# A minibinder for PTS glucose transporter subunit IIA

The target is PTS glucose transporter subunit IIA from Actinomycetes.

Target sequence: MSIEIACPVSGEVTDLSSVSDPVFAQGIVGPGTAIYPARGGTVVRALAPLGGRVVTMHPHAFVVESPDGVRVLVHLGIDTVKLRGEGFTPLVSVGDEVRVGDILIRWDITAARDAELDLVVPVIVLDIGDREVTPLVWPGTPALEGGPLLRLS

Starting binder sequence: MSEKEKTLKELKEKLEEAKKAEGKSKEEQKKILEKDGYVLQVINDNPSVGELVEMLEKAIKKLE

The two are predicted to dock like this:
Amino acid sequence: MSIEIACPVSGEVTDLSSVSDPVFAQGIVGPGTAIYPARGGTVVRALAPLGGRVVTMHPHAFVVESPDGVRVLVHLGIDTVKLRGEGFTPLVSVGDEVRVGDILIRWDITAARDAELDLVVPVIVLDIGDREVTPLVWPGTPALEGGPLLRLS
Amino acid sequence: MSEKEKTLKELKEKLEEAKKAEGKSKEEQKKILEKDGYVLQVINDNPSVGELVEMLEKAIKKLE
């Protein structure tokens, strides 16, 4: 049985190993991919990557857990916790039920850009056990929000 | 210095800092977690510096 994980932000997929933070790049948090947001403006939408319940919510990051117990972390930018919420508008709360494509955070990237922070968005599948994560979009190619991104099988 | 060597050096520096913090005040441990353990704070409601040490040791071993 496989589970498809949807793209939470439109942009260009990049290899998780090339992300500037080694905890993400070395796969210590978990397997996944990363997305550089499309440049189309200053506001980025971060969507639910799978249906389920919001189990953590921070201005810059969230985790959604499916009914099957699959948890996916979406982290907006690197070191963006330092912004202390500036630019981020969470639209849901811990405990809320969400569906793929629901907007969970609206992110005005101005503060992150002014601070010269890396805007890349890691998308990490947590607690996979002996399952395997397979990319559905290869590094160097565009991915659209709500579209296929990863498969857990 | 290769990218692998730079990454390893950075991880080892972070590991040493985290290990020193284990013996220090709660405030000092909170600062190190905010600095180097921010991902742990997102995925774990009550992360510890010990968990950060374990994460960093794992990352270093995997790279070496």
């Amino acid at each position: 049985m496989s589970i498809e994980i949807a793209c939470p932000v439109s942009g260009e997929v990049t290899d998780l190993s090339s992300v500037s933070d080694p905890v993400f790049a070395q796969g210590i948090v978990g397997p996944g991919t990363a997305i550089y947001p499309a440049r189309g403006g200053t506001v980025v939408r971060a969507l639910a990557p799978l249906g389920g319940r919001v189990v953590t919510m921070h201005p810059h990051a969230f985790v959604v857990e499916s009914p099957d117990g699959v948890r996916v972390l979406v982290h907006l930018g690197i070191d963006t916790v330092k912004l202390r919420g500036e630019g981020f508008t969470p639209l849901v709360s811990v405990g809320d039920e969400v569906r793929v494509g629901d907007i969970l955070i609206r992110w005005d990237i101005t503060a992150a850009r002014d601070a010269e922070l890396d805007l890349v968005v890691p998308v990490i599948v947590l607690d996979i056990g002996d399952r395997e994560v397979t990319p559905l979009v290869w590094p160097g190619t565009p991915a659209l929000e709500g579209g296929p991104l990863l498969r857990l099988s | 210095m290769s990218e692998k060597e730079k990454t390893l050096k950075e991880l080892k520096e972070k590991l040493e800092e985290a290990k020193k913090a284990e013996g220090k005040s709660k405030e000092e441990q909170k600062k190190i977690l905010e600095k180097d353990g921010y991902v742990l704070q997102v995925i774990n409601d009550n992360p510890s510096v010990g968990e950060l040490v374990e994460m960093l040791e794992k990352a270093i071993k995997k790279l070496e």

All structures and effects described here are computed predictions, and none has been checked by measurement.

## Loop position 38 and the surrounding helices

Tyr38Leu is predicted to leave binding about unchanged from the starting binder, which serves as the template, meaning the best design so far. This binder loop position trades an aromatic ring and its hydroxyl for a smaller aliphatic group. Neither version can be placed reliably on the target, so there are no contacts to compare, and the replacement is not kept.

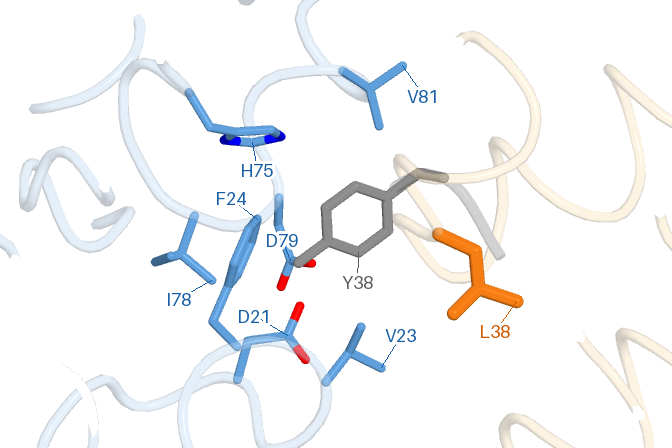
Binder Tyr38Leu, with the old side chain in gray, the new one in orange, and target residues including Phe24, His75 and Val81 in blue. The close-ups each come from a single predicted structure, whose polar contacts are dashed; the description keeps to bonds found in a majority of the models.

Lys14Asp + Tyr38Leu is flagged for a predicted loss of affinity. The added replacement reverses a charge in binder helix 1. Since Leu38 alone makes little difference, Asp14 is the likely cause in this setting, although the docking is too uncertain to say why.

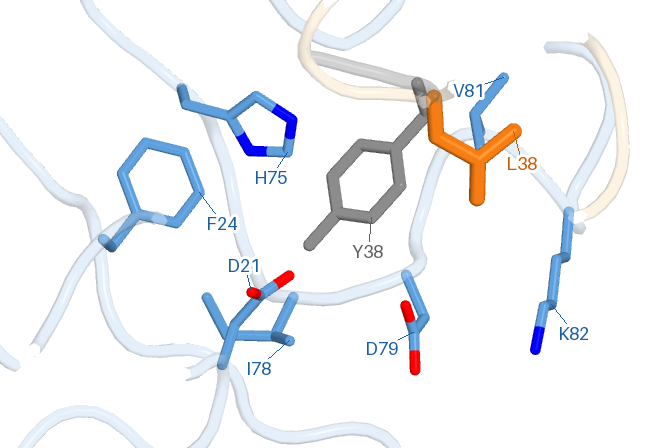
Binder Tyr38Leu, with target residues including Phe24, Asp79, Val81 and Lys82.

Relative to the template, Leu11Trp + Lys62Asn is expected to bind worse. The mutant puts a bulky indole into binder helix 1 and removes a positive charge from helix 4. It has no dependable binding mode, and the two effects cannot be separated.

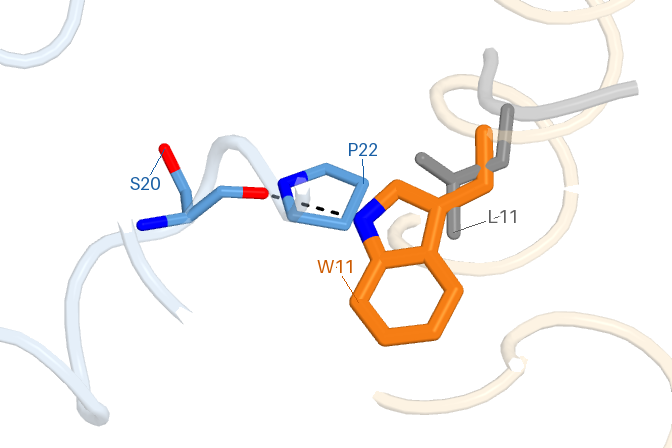
Binder Leu11Trp with target Ser20 and Pro22, the old binder laid onto the new pose.

In the model, the Glu34Asp mutant seems to bind less strongly than the template. This side chain in binder helix 2 keeps its charge but loses a methylene. Aspartate generally suits helices less well than glutamate, which may matter here, but no trustworthy contacts explain the loss.

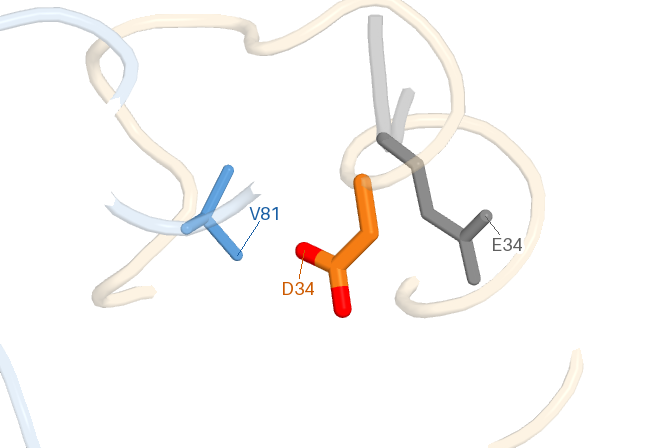
Binder Glu34Asp with target Val81.

The Tyr38Phe mutant's predicted affinity is roughly maintained. The binder loop keeps its ring and loses only the hydroxyl, and its position on the target remains unresolved. Neither phenylalanine nor leucine here is enough by itself to settle the complex.

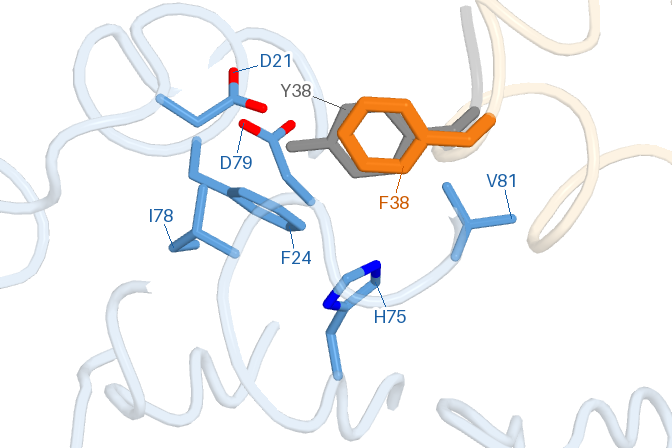
Binder Tyr38Phe, with target residues including Phe24, His75 and Val81.

Val42Asn + Leu63Gln weakens predicted binding. Two hydrophobic side chains, in binder helices 3 and 4, become polar amides. That could cost packing within the binder or against the target, but without a credible docking we cannot tell which.

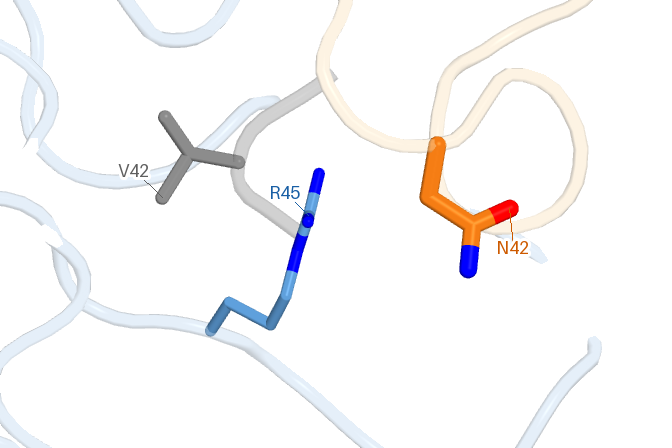
Binder Val42Asn with target Arg45, the old binder laid onto the new pose.

For Leu11Phe + Val42Gln + Lys62Val, the prediction flags a possible affinity loss. Binder helix 1 gains a ring, helix 3 an amide, and helix 4 a β-branched residue in place of a charge. Position 42 again turns polar, but with simultaneous replacements and no clear placement, it cannot take the blame alone.

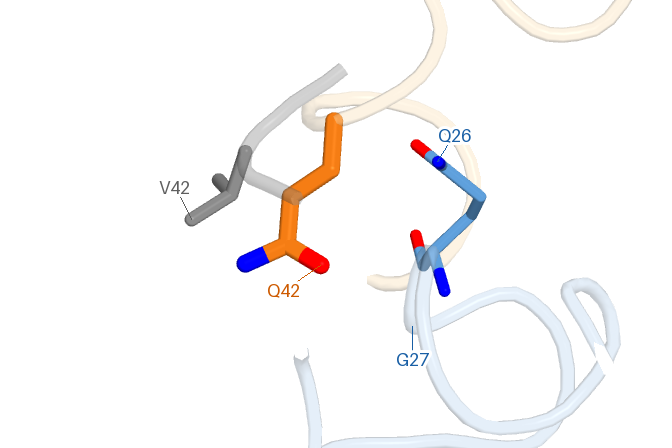
Binder Val42Gln with target Gln26 and Gly27, the old binder laid onto the new pose.

Compared with the template, Leu11Phe + Lys62Asp probably binds worse in the model. It enlarges binder position 11 and reverses the charge at 62, again without a reliable complex to interpret. These positions have so far always changed together, so either could be responsible. The starting binder remains the template.

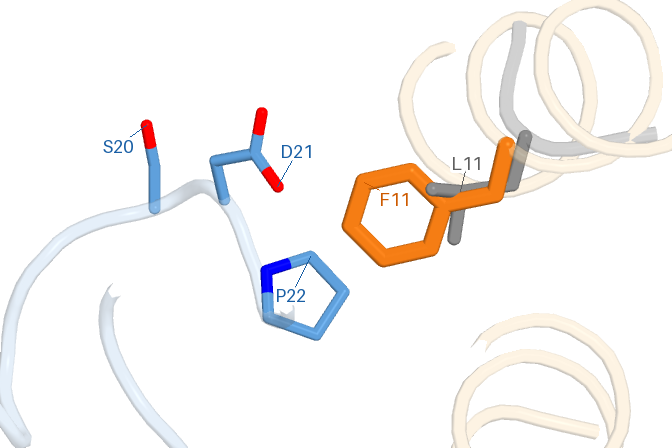
Binder Leu11Phe with target Ser20, Asp21 and Pro22, the old binder laid onto the new pose.

The Tyr38Leu + Asn44Ile + Pro47Phe mutant appears, by prediction, to bind more strongly than the template. For the first time the binder has a well-defined place on the target. Binder Leu38 rests against target His60 and Val81, while Phe47, in the loop beyond helix 3, lies against target Asp127. Ile44, within that helix, makes no lasting contact.

Nonpolar side chains at both ends of helix 3 may help to seat it, and removing proline also frees the backbone. Leu38 alone is insufficient, so at least one of its companions matters. All three are carried forward in the new template.

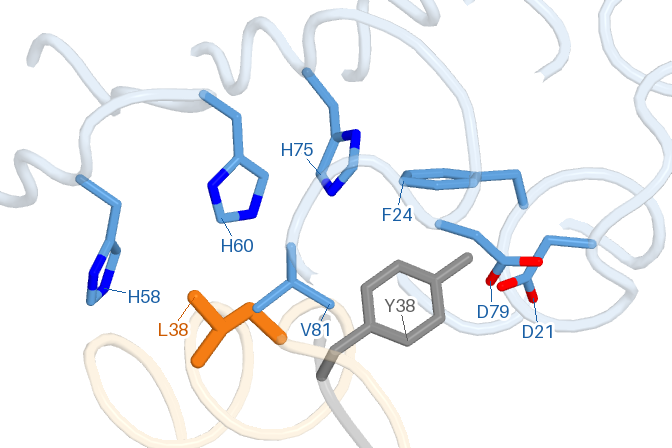
Binder Tyr38Leu, with target residues including His58, His60 and Val81.

## Helices 1 and 3 along target residues 21 to 29

With Leu11Ala + Leu40Phe, predicted affinity falls sharply. In the template, binder Leu11 nestles against target Pro22 and Ile28, whereas binder Leu40 only grazes target Val23. The mutant loses its defined placement altogether. Alanine may be too short to cover the hydrophobic patch, or the new ring may disturb the packing of helix 3. Neither replacement is kept.

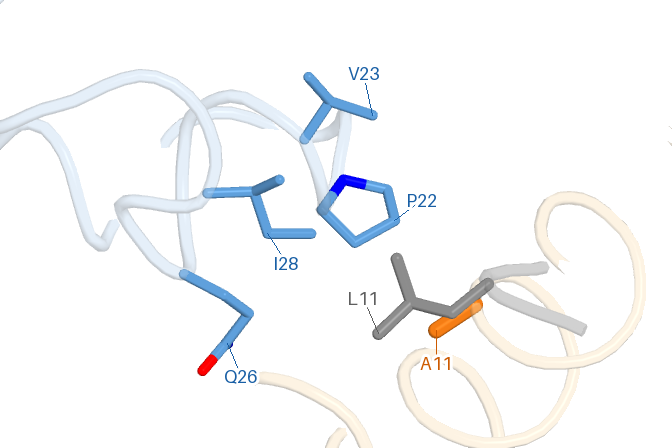
Binder Leu11Ala with target Pro22, Val23, Gln26 and Ile28.

Lys14Asp leaves modelled binding essentially unchanged. Binder Lys14 forms a salt bridge with target Asp21 and lies along Pro22 and Val23, whereas the short aspartate merely brushes Val23. Elsewhere, binder Phe47 gains packing against target Val29 and Leu126, and binder Met55 loses its contact with Val29.

These adjustments may offset the missing salt bridge, or the bridge may contribute little. Notice that the same replacement looked harmful in the earlier background. The template keeps Lys14.

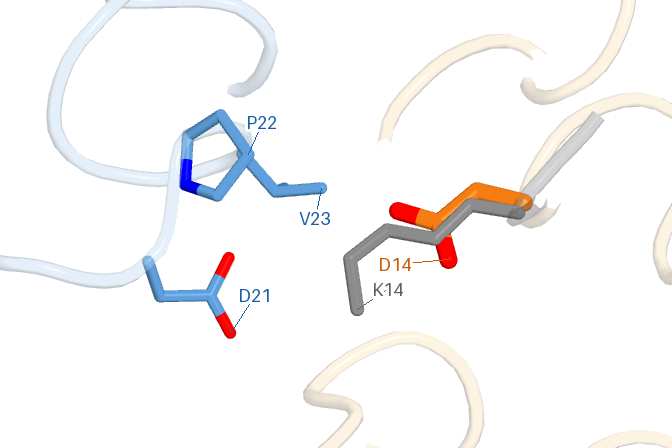
Binder Lys14Asp with target Asp21, Pro22 and Val23.

Asp36Gly + Ile43Leu is flagged for a predicted affinity gain. Position 36, in binder helix 2, has no persistent target contact in either form, and both isomers at binder position 43 sit against target Val29. The differences appear nearby: binder Leu38 reaches target Asp79, binder Val42 exchanges target Leu73 for Ala61, and binder Val39 leaves target His75.

Leucine branches farther from the backbone than isoleucine, and glycine permits more backbone conformations, so either might let helix 3 settle differently. Both enter the template.

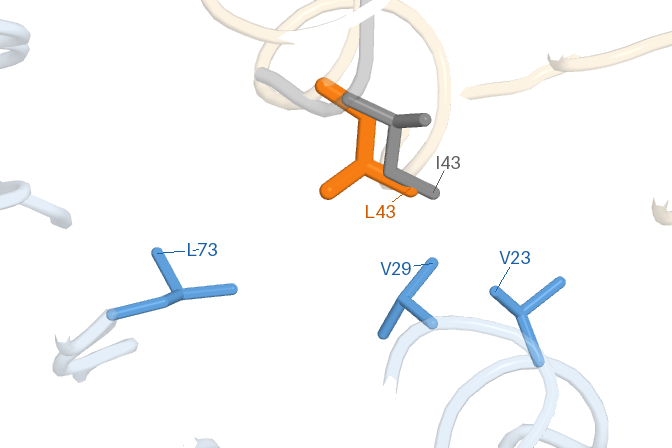
Binder Ile43Leu with target Val23, Val29 and Leu73.

Relative to this template, Thr7Ile + Gln41Val is expected to bind better. Binder position 7 leans on target Gln26 before and after, and binder position 41 stays in light contact with target His58 and Val81. The contacts therefore do not explain the gain. One possibility is that nonpolar side chains are cheaper to withdraw from water at these sites than a hydroxyl or an amide. The pair is carried forward.

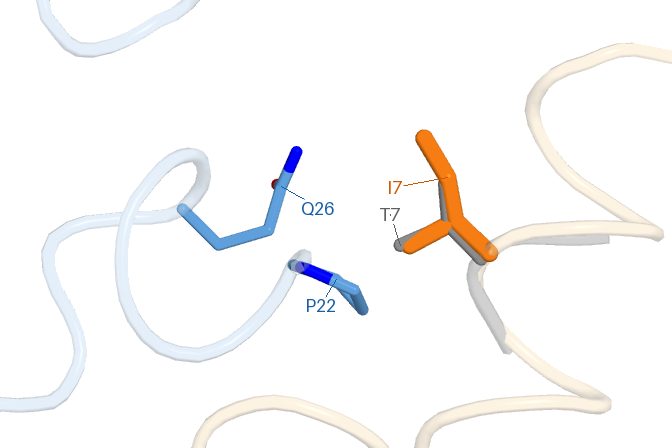
Binder Thr7Ile with target Pro22 and Gln26.

## Helix 3 and the target's histidines

The Val42Ile + Leu43Arg + Asp45Ala mutant seems, in the prediction, to bind far less strongly than the template. Binder Val42 fits against target His58, His60, Ala61 and His75, but Ile42 holds no steady contact. Binder Leu43 covers target Val29 and Leu126, while Arg43 only skims Thr56 and His58. Binder position 45 moves from the fringe of target Val55 and Thr56 onto Leu126.

The whole binder shifts. Its Ile44 now meets target His58, but its Val39 leaves target Val23, and its Glu10 and Lys14 part from target Asp21, breaking the lysine's salt bridge. Extra bulk at 42 or a charge facing a hydrophobic patch could displace the helix, and losing Asp45 may contribute. The template stays as it is.

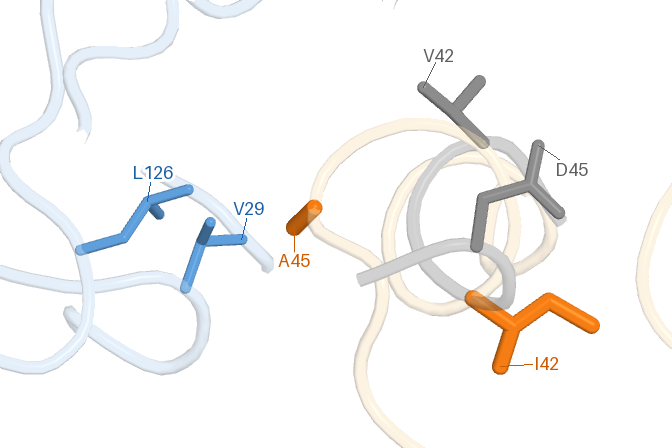
Binder Val42Ile + Asp45Ala with target Val29 and Leu126, the old binder laid onto the new pose.

## Helices 1 and 4 around the edge of the interface

The predicted affinity of Val49Ala + Leu63Lys drops steeply. Both positions belong to binder helix 4, where Val49 has no stable target contact and Leu63 just reaches target Gln26. The mutant can no longer be placed with confidence. Such sparse contacts do not account for so large a loss, which might instead reflect poorer packing within the binder. The pair is not adopted.

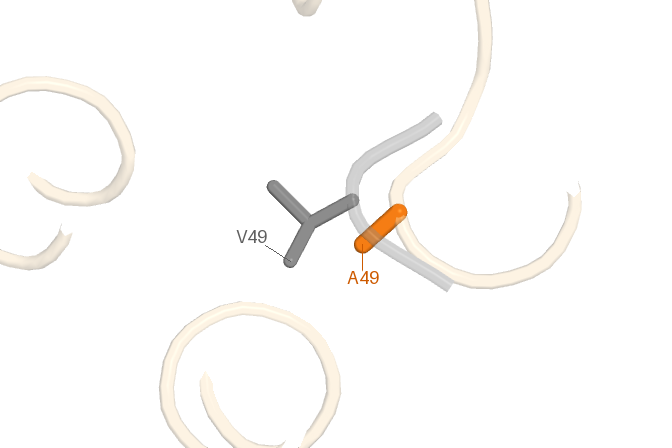
Binder Val49Ala, with no target residue close enough to be drawn.

Glu10Ile + Leu63Lys weakens computed binding. Binder Glu10 lies against target Pro22 and close to the similarly charged Asp21. Isoleucine keeps the proline contact and removes that apparent repulsion, while binder Lys63 gains a hydrogen bond to target Gln26. Both changes look favorable on paper, so the contacts leave the loss unexplained.

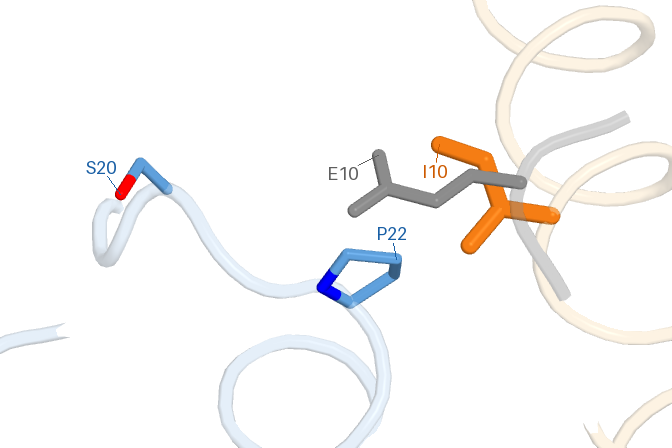
Binder Glu10Ile with target Ser20 and Pro22.

Glu10Ile alone is flagged for a large predicted loss of affinity. Binder Ile10 still touches target Pro22, so lost contact is not the evident cause. Glutamate may support helix 1, perhaps by pairing with binder Lys14 a turn away, or may suit a partly solvated site. The milder loss in the preceding mutant suggests that Lys63 partly compensates there, possibly through its hydrogen bond. Glu10 stays.

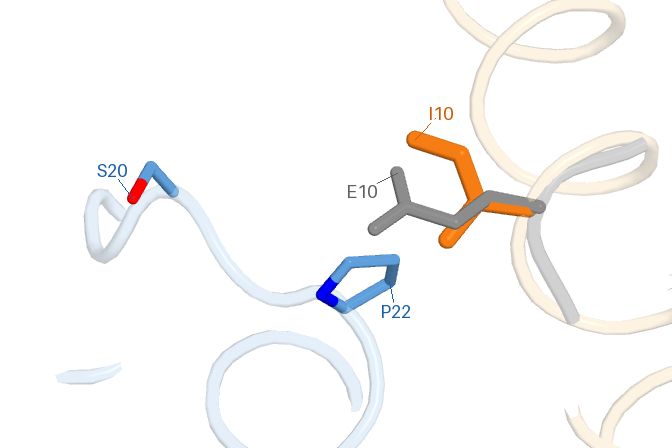
Binder Glu10Ile, shown with Ser20 and Pro22 of the target.

Relative to the template, Leu63Lys alone is predicted to bind about the same. Like leucine, the binder's lysine makes only glancing contact with target Gln26, and the hydrogen bond seen alongside Ile10 is absent. This peripheral position seems to tolerate a charge in the present background, but the replacement is not kept.

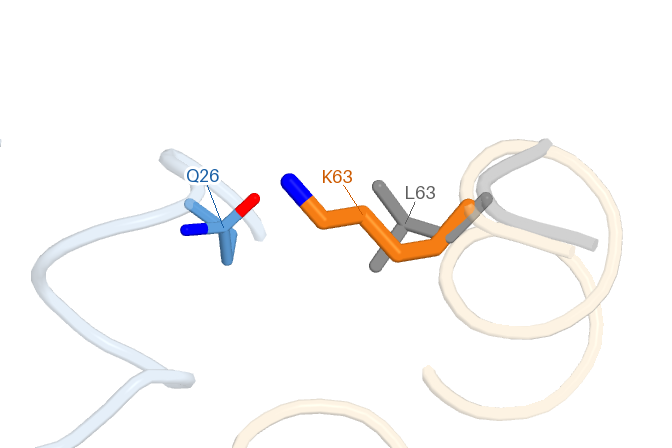
Binder Leu63Lys with target Gln26.

In the model, the Val49Ala mutant seems to bind more strongly than the template. Neither side chain at this helix 4 position makes sustained contact with the target, but binder Val41 now packs against target Val81. The effect is presumably indirect, with the smaller residue allowing the helices to adjust.

The replacement is kept. Val49Ala is favorable alone and Leu63Lys is neutral alone, yet together they fare far worse, so single effects cannot simply be added.

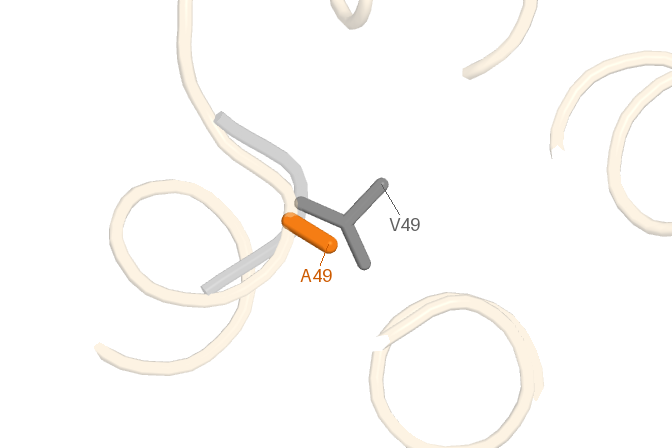
Binder Val49Ala, with no target residue near enough to show.

## The interface as a whole

The best design overall is this last mutant, with the sequence: MSEKEKILKELKEKLEEAKKAEGKSKEEQKKILEKGGLVLVVLIDNFSAGELVEMLEKAIKKLE

It carries Thr7Ile + Asp36Gly + Tyr38Leu + Gln41Val + Ile43Leu + Asn44Ile + Pro47Phe + Val49Ala. It is predicted to bind far better than the starting binder, and its interface is modelled with confidence.

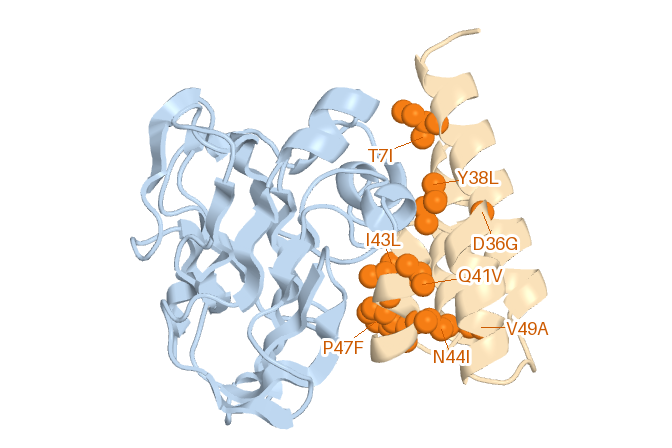
The final complex, with the target in pale blue, the binder in pale orange, and side chains that differ from the start as orange spheres.

The predictions favor an aliphatic face along binder helix 3 and the loop before it. Binder Leu38 covers target Asp79, Val81 and Lys82, and binder Val41 joins it on Val81. Binder Val39 meets target Val23 and Phe24, binder Val42 fits against target His58, His60 and Ala61, and binder Leu43 covers target Val29. The end of this helix uses polar side chains: binder Asp45 hydrogen-bonds to target His58, and binder Asn46 to target Thr56 and Arg71.

A second nonpolar group gathers around target Pro22 and Ile28. Binder Ile7 and Leu11 contact the proline, while binder Leu11, Met55 and Ala59 surround the isoleucine. Beside them, glutamate is strongly preferred to isoleucine at binder position 10 despite the nearby target Asp21, whereas the salt bridge from binder Lys14 appears dispensable in the docked template where it is tested. Away from the target, alanine is favored over valine at binder position 49 when Leu63 is retained.

The predictions argue against Glu10Ile and against combining Ala49 with Lys63. They also disfavor shrinking Leu11 while enlarging Leu40, and adding bulk and charge at 42 and 43 while removing Asp45, although these binder replacements are tested only in groups. Overall, they favor small to medium aliphatic side chains on the target's nonpolar patches, with polar residues retained at their borders.